# A nanobody against Burkholderia MotB

A lone glutamate sits between two valines on a strand of the flagellar motor protein MotB, flanked by arginines and a largely nonpolar helix. All structures and binding outcomes here come from a model; none is measured.

MotB target: MMATIGRTIAASVPGAYVQVVGYTDNVPAGAISRGNNQALSEARAREVARIFAAAGVPMQNISATGQGDADPLADNGTAPGRSRNRRVEVTVSN

Starting nanobody: QVQLVESGGGLVQAGGSLRLSCAVSGRTGIPLGMGWFRQAPGKEREFVAGINLLVGSTYVADSAKGRFTISRDNAKNSVYLQMDSLKPEDTALYYCAASNKIILYDDGPEIPVSYWGQGTQVTVSS

Predicted structure:
């Protein structure tokens, strides 16, 4: 799925800038604190960026960052809500 | 900021045609998809037609299939809704919608509406 998205961006919007932002739910990723969720969100964004780069999006046009458990889309008190908060958002611009 | 500007609405007799236009202005995103929604008085906003701007595929809601056609201007970030064989039940405020975002979840991607236009009125008289 992600590789197909990356190939489509590279072919259809040459020169596009691609912003990749990772997010988590509010459950700590490790033994301690929000710091681990920040690192997890960054790792998610980097993995997507790596796949986009391999699919042909120029590396200099990709920004990958993490926002930890910021900006929840849904209720972190429920399993479905937490699933919606565990996400990567991809924005394409030129 | 992205802005969507609709045009082409108006009053038309049943059986007639209208062509709606939607232009994207602003410099902070490339629309990945565009489409049209409509809202009749007392009803919820409903999807009418959409186009994936990356690959050009289109989808038209069942209520409009065979009558409405969505298309794009390849030189501009603009889309058109050609509405033929109009019926009184097509009377509604028609909104252009655009997305510049893909959300990747564990169970698949989603392309949410990112921007809405102000709407253009279509009124079909009997």

Numbering runs sequentially along each chain, not by an antibody scheme. Target residues are labelled MotB; all others belong to the nanobody. Each step is built on and compared with the best design so far, and only gains carry forward.

## CDR3 and the MotB strand

Step 1 is Ile30Val + Leu104Asp + Tyr105Glu. In CDR1, Ile30 grazes MotB Val13. In CDR3, Leu104 packs against MotB Met2, Val48 and Val90 and pairs backbones with MotB Val88, while Tyr105 lies against MotB Arg84 and Arg87. The result is a large predicted loss, with no reliable pose. Burying a carboxylate among nonpolar residues is a plausible cause.

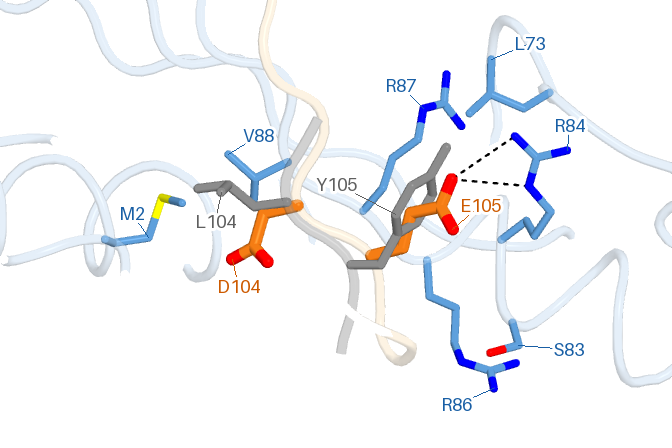
Leu104Asp and Tyr105Glu near MotB Met2, Arg84 and Arg87, with old side chains gray, new ones orange and target residues blue. Each close-up shows one of several predicted models, with close polar atoms joined by dashes; the text follows the consensus of the predictions, so the two can differ.

Step 2 tries Asn100Ser + Lys101Leu + Asp106Tyr. Asn100 has a backbone hydrogen bond to MotB Val92; Lys101 and Asp106 form salt bridges with MotB Glu89 and Arg86, respectively. A predicted loss follows. Leu101 still touches the glutamate, but the backbone bond and both bridges disappear, probably at a cost.

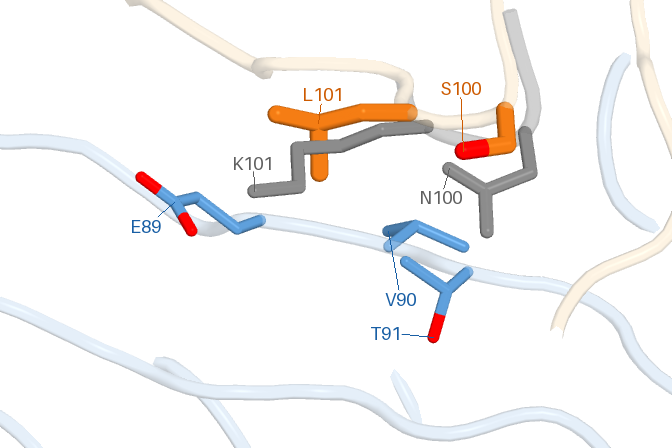
Lys101Leu and Asn100Ser beside MotB Glu89, Val90 and Thr91.

Step 3 is Leu32Ile + Leu54Arg + Ile102His. Leu32 contacts MotB Val92, Leu54 in CDR2 contacts MotB Thr8, and Ile102 pairs backbones with MotB Val90. The predicted loss is large. No dependable pose emerges, perhaps because arginine and histidine suit this nonpolar face poorly.

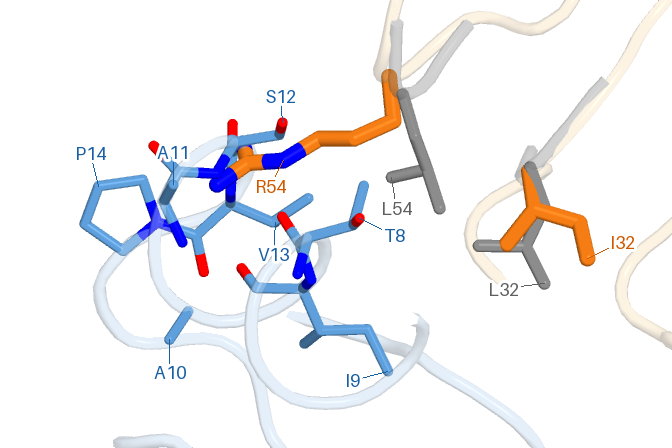
Leu54Arg and Leu32Ile near MotB Thr8, Ile9 and Val13, with the variant laid onto the earlier pose.

Step 4 combines Gly29Leu + Asn100Thr + Ile102Leu. Gly29 has no stable contact, while the other two make their backbone bonds. This is a predicted gain, and all three are kept. Leu102 retains its bond and packs against MotB Ile5 and Val90; Leu29 and Thr100 only brush the strand. Added nonpolar packing, including Ile30 against MotB Val13, may outweigh the bond lost at 100.

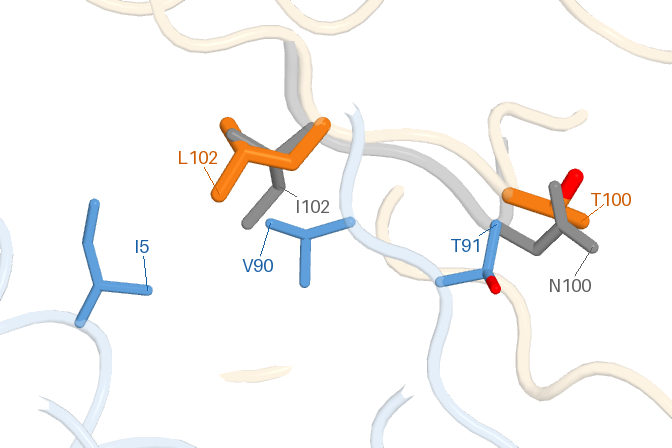
Ile102Leu and Asn100Thr beside MotB Ile5, Val90 and Thr91.

## Around MotB Glu89 and Val92

Step 5 is Leu29Val + Lys101Trp + Gly108Ser. Leu29 skims MotB Thr91 to Ser93, Lys101 bridges to MotB Glu89 and touches MotB Thr91, and Gly108 has no steady partner. It brings a large predicted loss. Trp101 rests on the glutamate but cannot pair with its charge, a likely penalty.

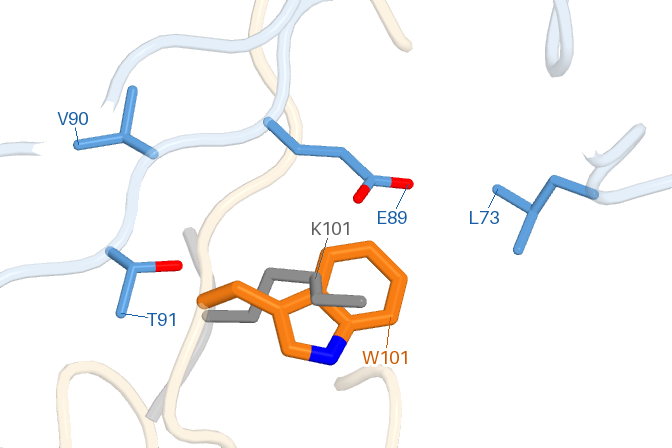
Lys101Trp beside MotB Glu89 and Thr91.

Step 6, Leu29His + Lys101Asn + Leu102Val, revisits the first two positions along with the leucine on MotB Ile5 and Val90. The outcome is a large predicted loss. Asn101 forms no salt bridge, and Val102 keeps its backbone bond but misses MotB Ile5. Both seem too short for their old roles.

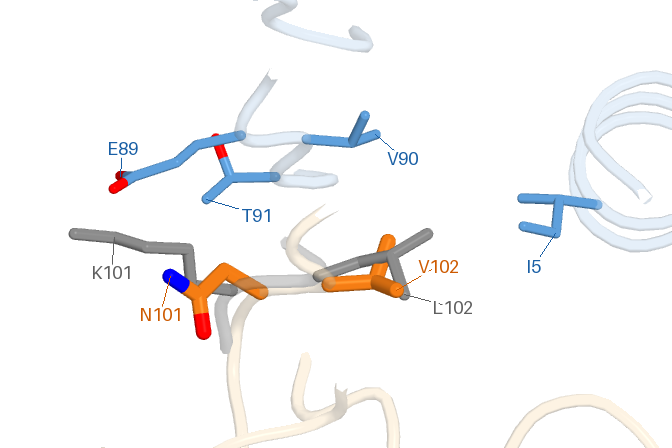
Leu102Val and Lys101Asn near MotB Ile5, Glu89 and Val90.

Step 7 is Leu29Ser + Thr100Ser + Tyr105Glu, replacing two light strand contacts and the ring against MotB Arg84 and Arg87. The model returns a large predicted loss and no trustworthy pose. Glu105 has now appeared in two such designs, suggesting that packing matters more here than opposite charge.

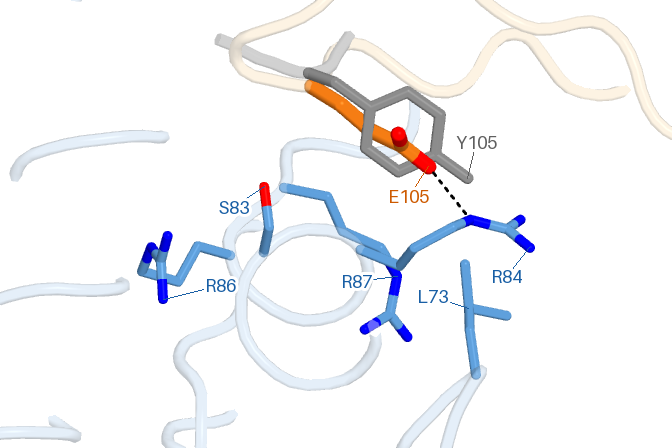
Tyr105Glu near MotB Arg84, Arg86 and Arg87.

Step 8 tries Leu32Phe + Val55Ile + Thr100Gln. Leu32 sits on MotB Val92, Val55 grazes MotB Thr8, and Thr100 skims the strand. The combination gives a predicted loss. Phe32 adds MotB Ile9 and Gln100 bonds to the backbone of MotB Val92, but Ile30 loses its own bond there and its packing. The larger side chains may crowd it out.

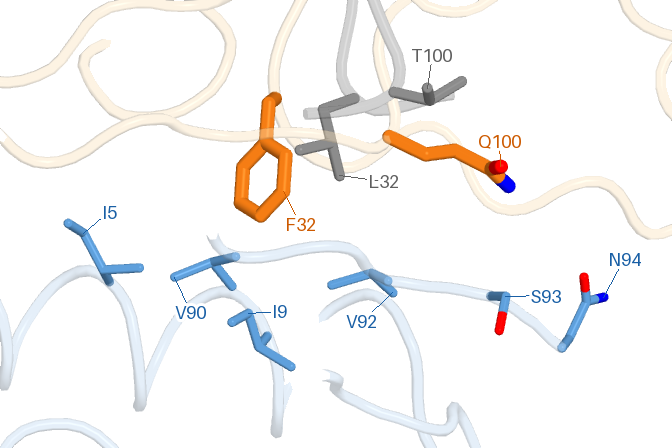
Leu32Phe and Thr100Gln around MotB Ile9 and Val92.

## The MotB helix and its neighbours

Step 9 is Val55Leu + Val113Phe. Val55 only brushes MotB Thr8, and Val113 has no lasting target contact. A predicted gain results, and both carry forward. Leu55 packs against MotB Met1, Thr4 and Ile5, while Phe113 finds no partner. Leucine's longer reach is the likelier explanation, though it is not tested alone.

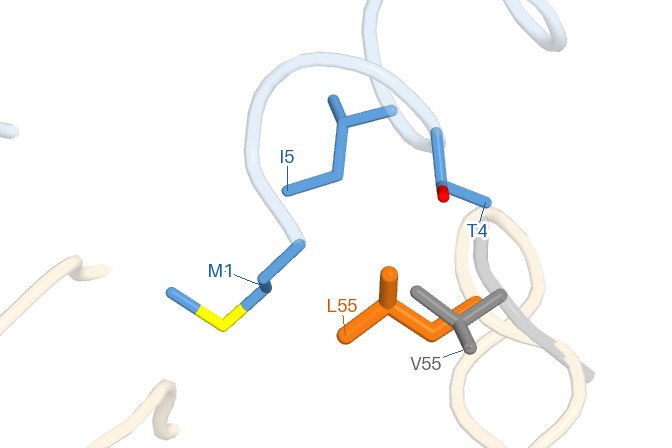
Val55Leu beside MotB Met1, Thr4 and Ile5, with the old binder laid onto the new pose.

Step 10 combines Ile30Pro + Leu55Gln + Lys101Phe. Ile30 packs on MotB Val13, Val92 and Ser93 and pairs backbones with MotB Val92; Leu55 covers the helix, and Lys101 holds its bridge. The predicted loss is large. Pro30, lacking a backbone NH, loses steady contact, Gln55 merely skims the helix, and the bridge is gone. Each could contribute.

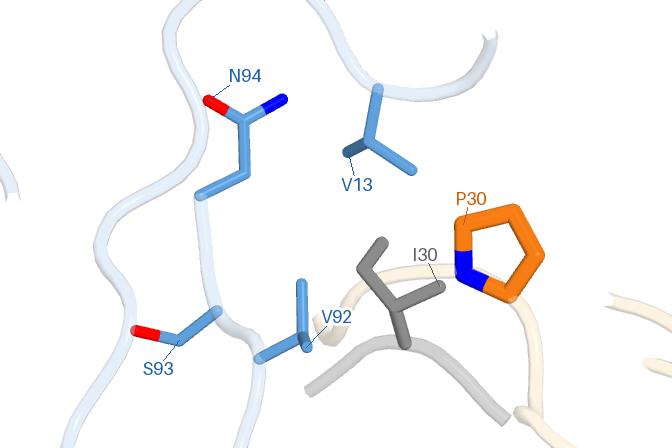
Ile30Pro near MotB Val13, Val92 and Ser93.

## The arginine patch and central strand

Step 11 is Met34Ala + Tyr105Ile + Ile111Leu. Only Tyr105 has steady target contacts, with MotB Arg84 and Arg87. This yields a predicted gain, and all three stay. Ile105 packs against the same arginines, and Ile103 picks up MotB Leu73. The loop may fit more closely, though the other two changes could act indirectly.

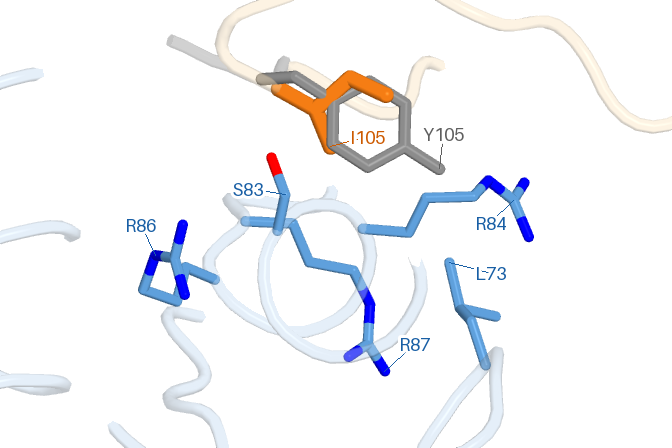
Tyr105Ile near MotB Leu73, Arg84 and Arg87.

Step 12, Thr100Gly + Lys101Pro, replaces a light strand contact and the bridge to MotB Glu89. A large predicted loss follows. Gly100 loses contact, Pro101 only grazes the strand, and Leu55 comes off the helix. Beyond removing the charge, the pair may distort CDR3.

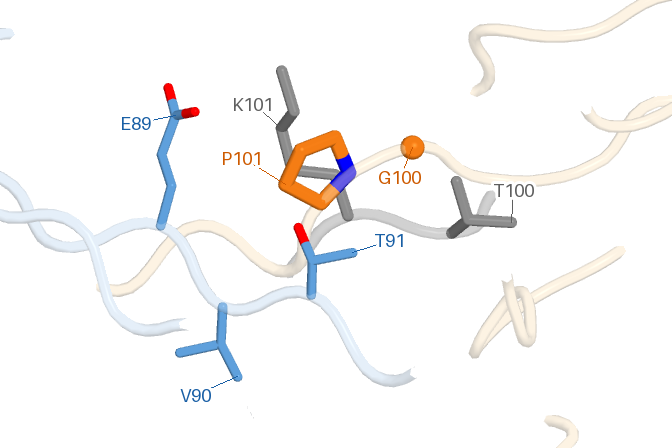
Lys101Pro and Thr100Gly beside MotB Glu89, Val90 and Thr91.

## CDR2 and CDR3 near the MotB N-terminus

Step 13 is Leu53Gly + Leu55Ile + Glu110Thr. Leu53 has no stable contact, Leu55 covers MotB Met1, Thr4 and Ile5, and Glu110 bridges to MotB Arg84. It produces a large predicted loss. Ile55 retains only MotB Met1 and the bridge vanishes, so both side-chain shape and charge may matter.

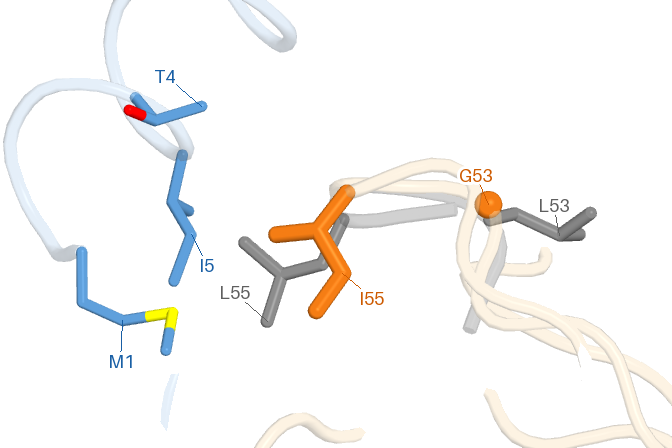
Leu55Ile and Leu53Gly near MotB Met1, Thr4 and Ile5.

Step 14 tries Leu104Gln + Pro109Gln + Glu110Asp. Leu104 packs on MotB Met2 and Val90, Pro109 on MotB Met1, and Glu110 holds its bridge. Predicted binding is about level, so the changes are not kept. Gln104 retains MotB Met2 and the backbone bond to MotB Val88, and Asp110 preserves the bridge, which may explain the tolerance.

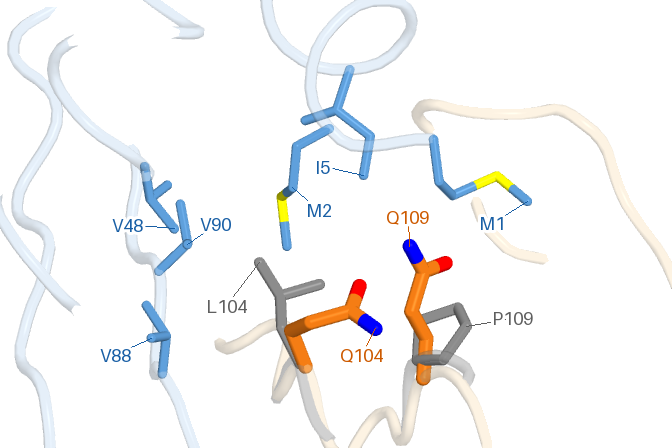
Leu104Gln and Pro109Gln near MotB Met1, Met2 and Val88.

Step 15 is Arg27Tyr + Leu54His + Leu55Asp. Arg27 lacks a steady partner, Leu54's backbone bonds to MotB Thr8, and Leu55 covers the helix. The predicted loss is large. His54 keeps the bond, but Asp55 gives up the packing, probably being too short and polar. Thr28 also loses its backbone bond to MotB Asn94.

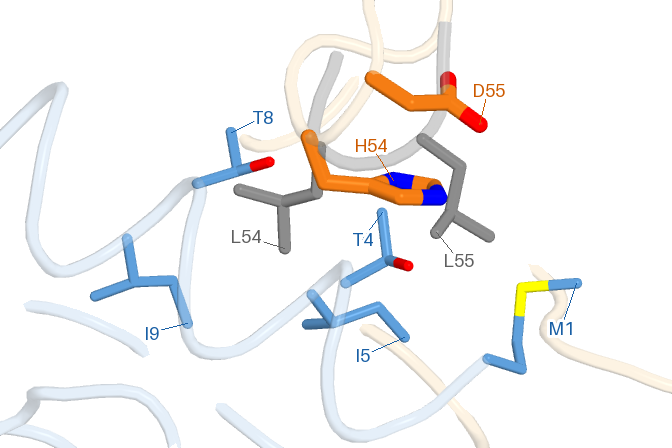
Leu54His and Leu55Asp beside MotB Ile5 and Thr8.

Step 16, Leu29Trp + Leu54Gln + Lys101Trp, alters a light contact with MotB Val92 and Ser93, the residue bonded to MotB Thr8, and the bridge to MotB Glu89. It gives a large predicted loss. Without a credible pose, added bulk and the missing charge are only suspects.

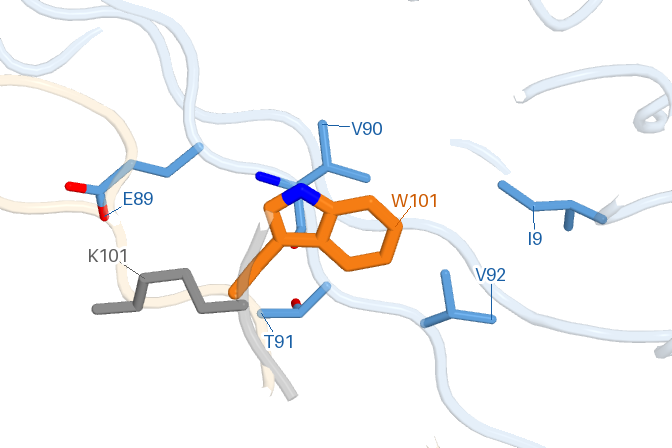
Lys101Trp near MotB Glu89 and Thr91, with the variant laid onto the earlier pose.

Step 17 is Leu55His + Lys101Tyr + Leu104Trp, replacing the helix contact, the bridging lysine and the leucine on MotB Met2 and Val90. The result is a large predicted loss. Trp104 reaches MotB Met1, Met2 and Ile5, but this apparently cannot offset the missing bridge and His55's faint contact.

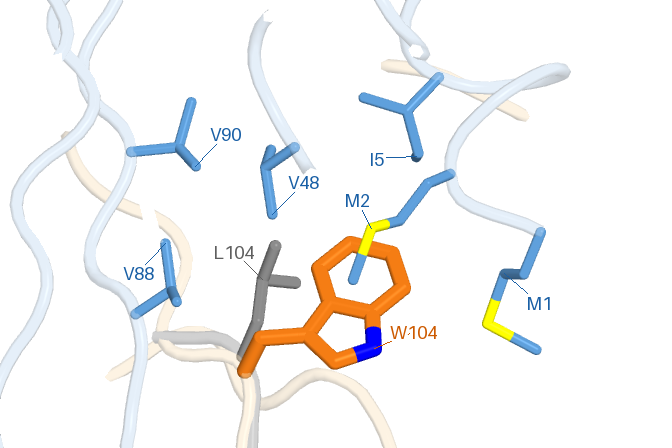
Leu104Trp near MotB Met1, Met2 and Ile5.

## What MotB wants from a binder

The best design comes from step 11 and holds the changes of steps 4, 9 and 11. It shows a large predicted gain over the start, with a confidently modelled interface.

Best design: QVQLVESGGGLVQAGGSLRLSCAVSGRTLIPLGAGWFRQAPGKEREFVAGINLLLGSTYVADSAKGRFTISRDNAKNSVYLQMDSLKPEDTALYYCAASTKLILIDDGPELPFSYWGQGTQVTVSS

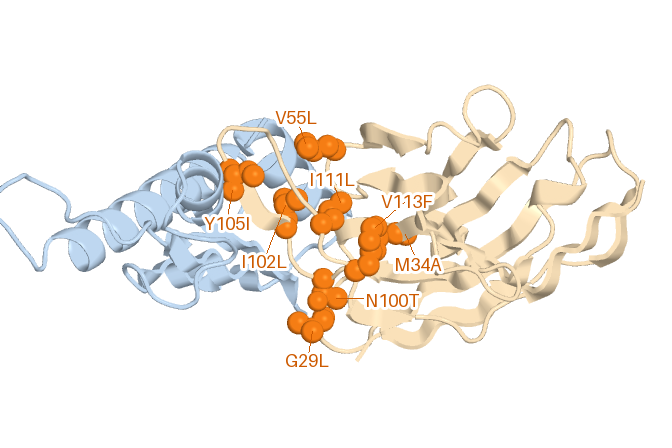
The whole final complex, with MotB pale blue, the nanobody pale orange and side chains that differ from the start as orange spheres.

The predictions favor backbone pairing along the target's edge, with Thr28, Ile30, Leu102 and Leu104 bonding to MotB Asn94, Val92, Val90 and Val88, respectively. Aliphatic side chains supply the packing: Leu55 and Leu102 on the helix, Ile30 and Leu32 on MotB Val92, and Ile103 and Ile105 against MotB Arg87. They also favor lysine at 101, facing MotB Glu89, and an acid at 110, facing MotB Arg84. Position 104 appears to accept glutamine as well as leucine.

Designs fare worse in the model with uncharged residues at 101, polar or beta-branched residues at 55, acids at 104 or 105, or proline at 30. Every change comes in a group, so these preferences remain inferences.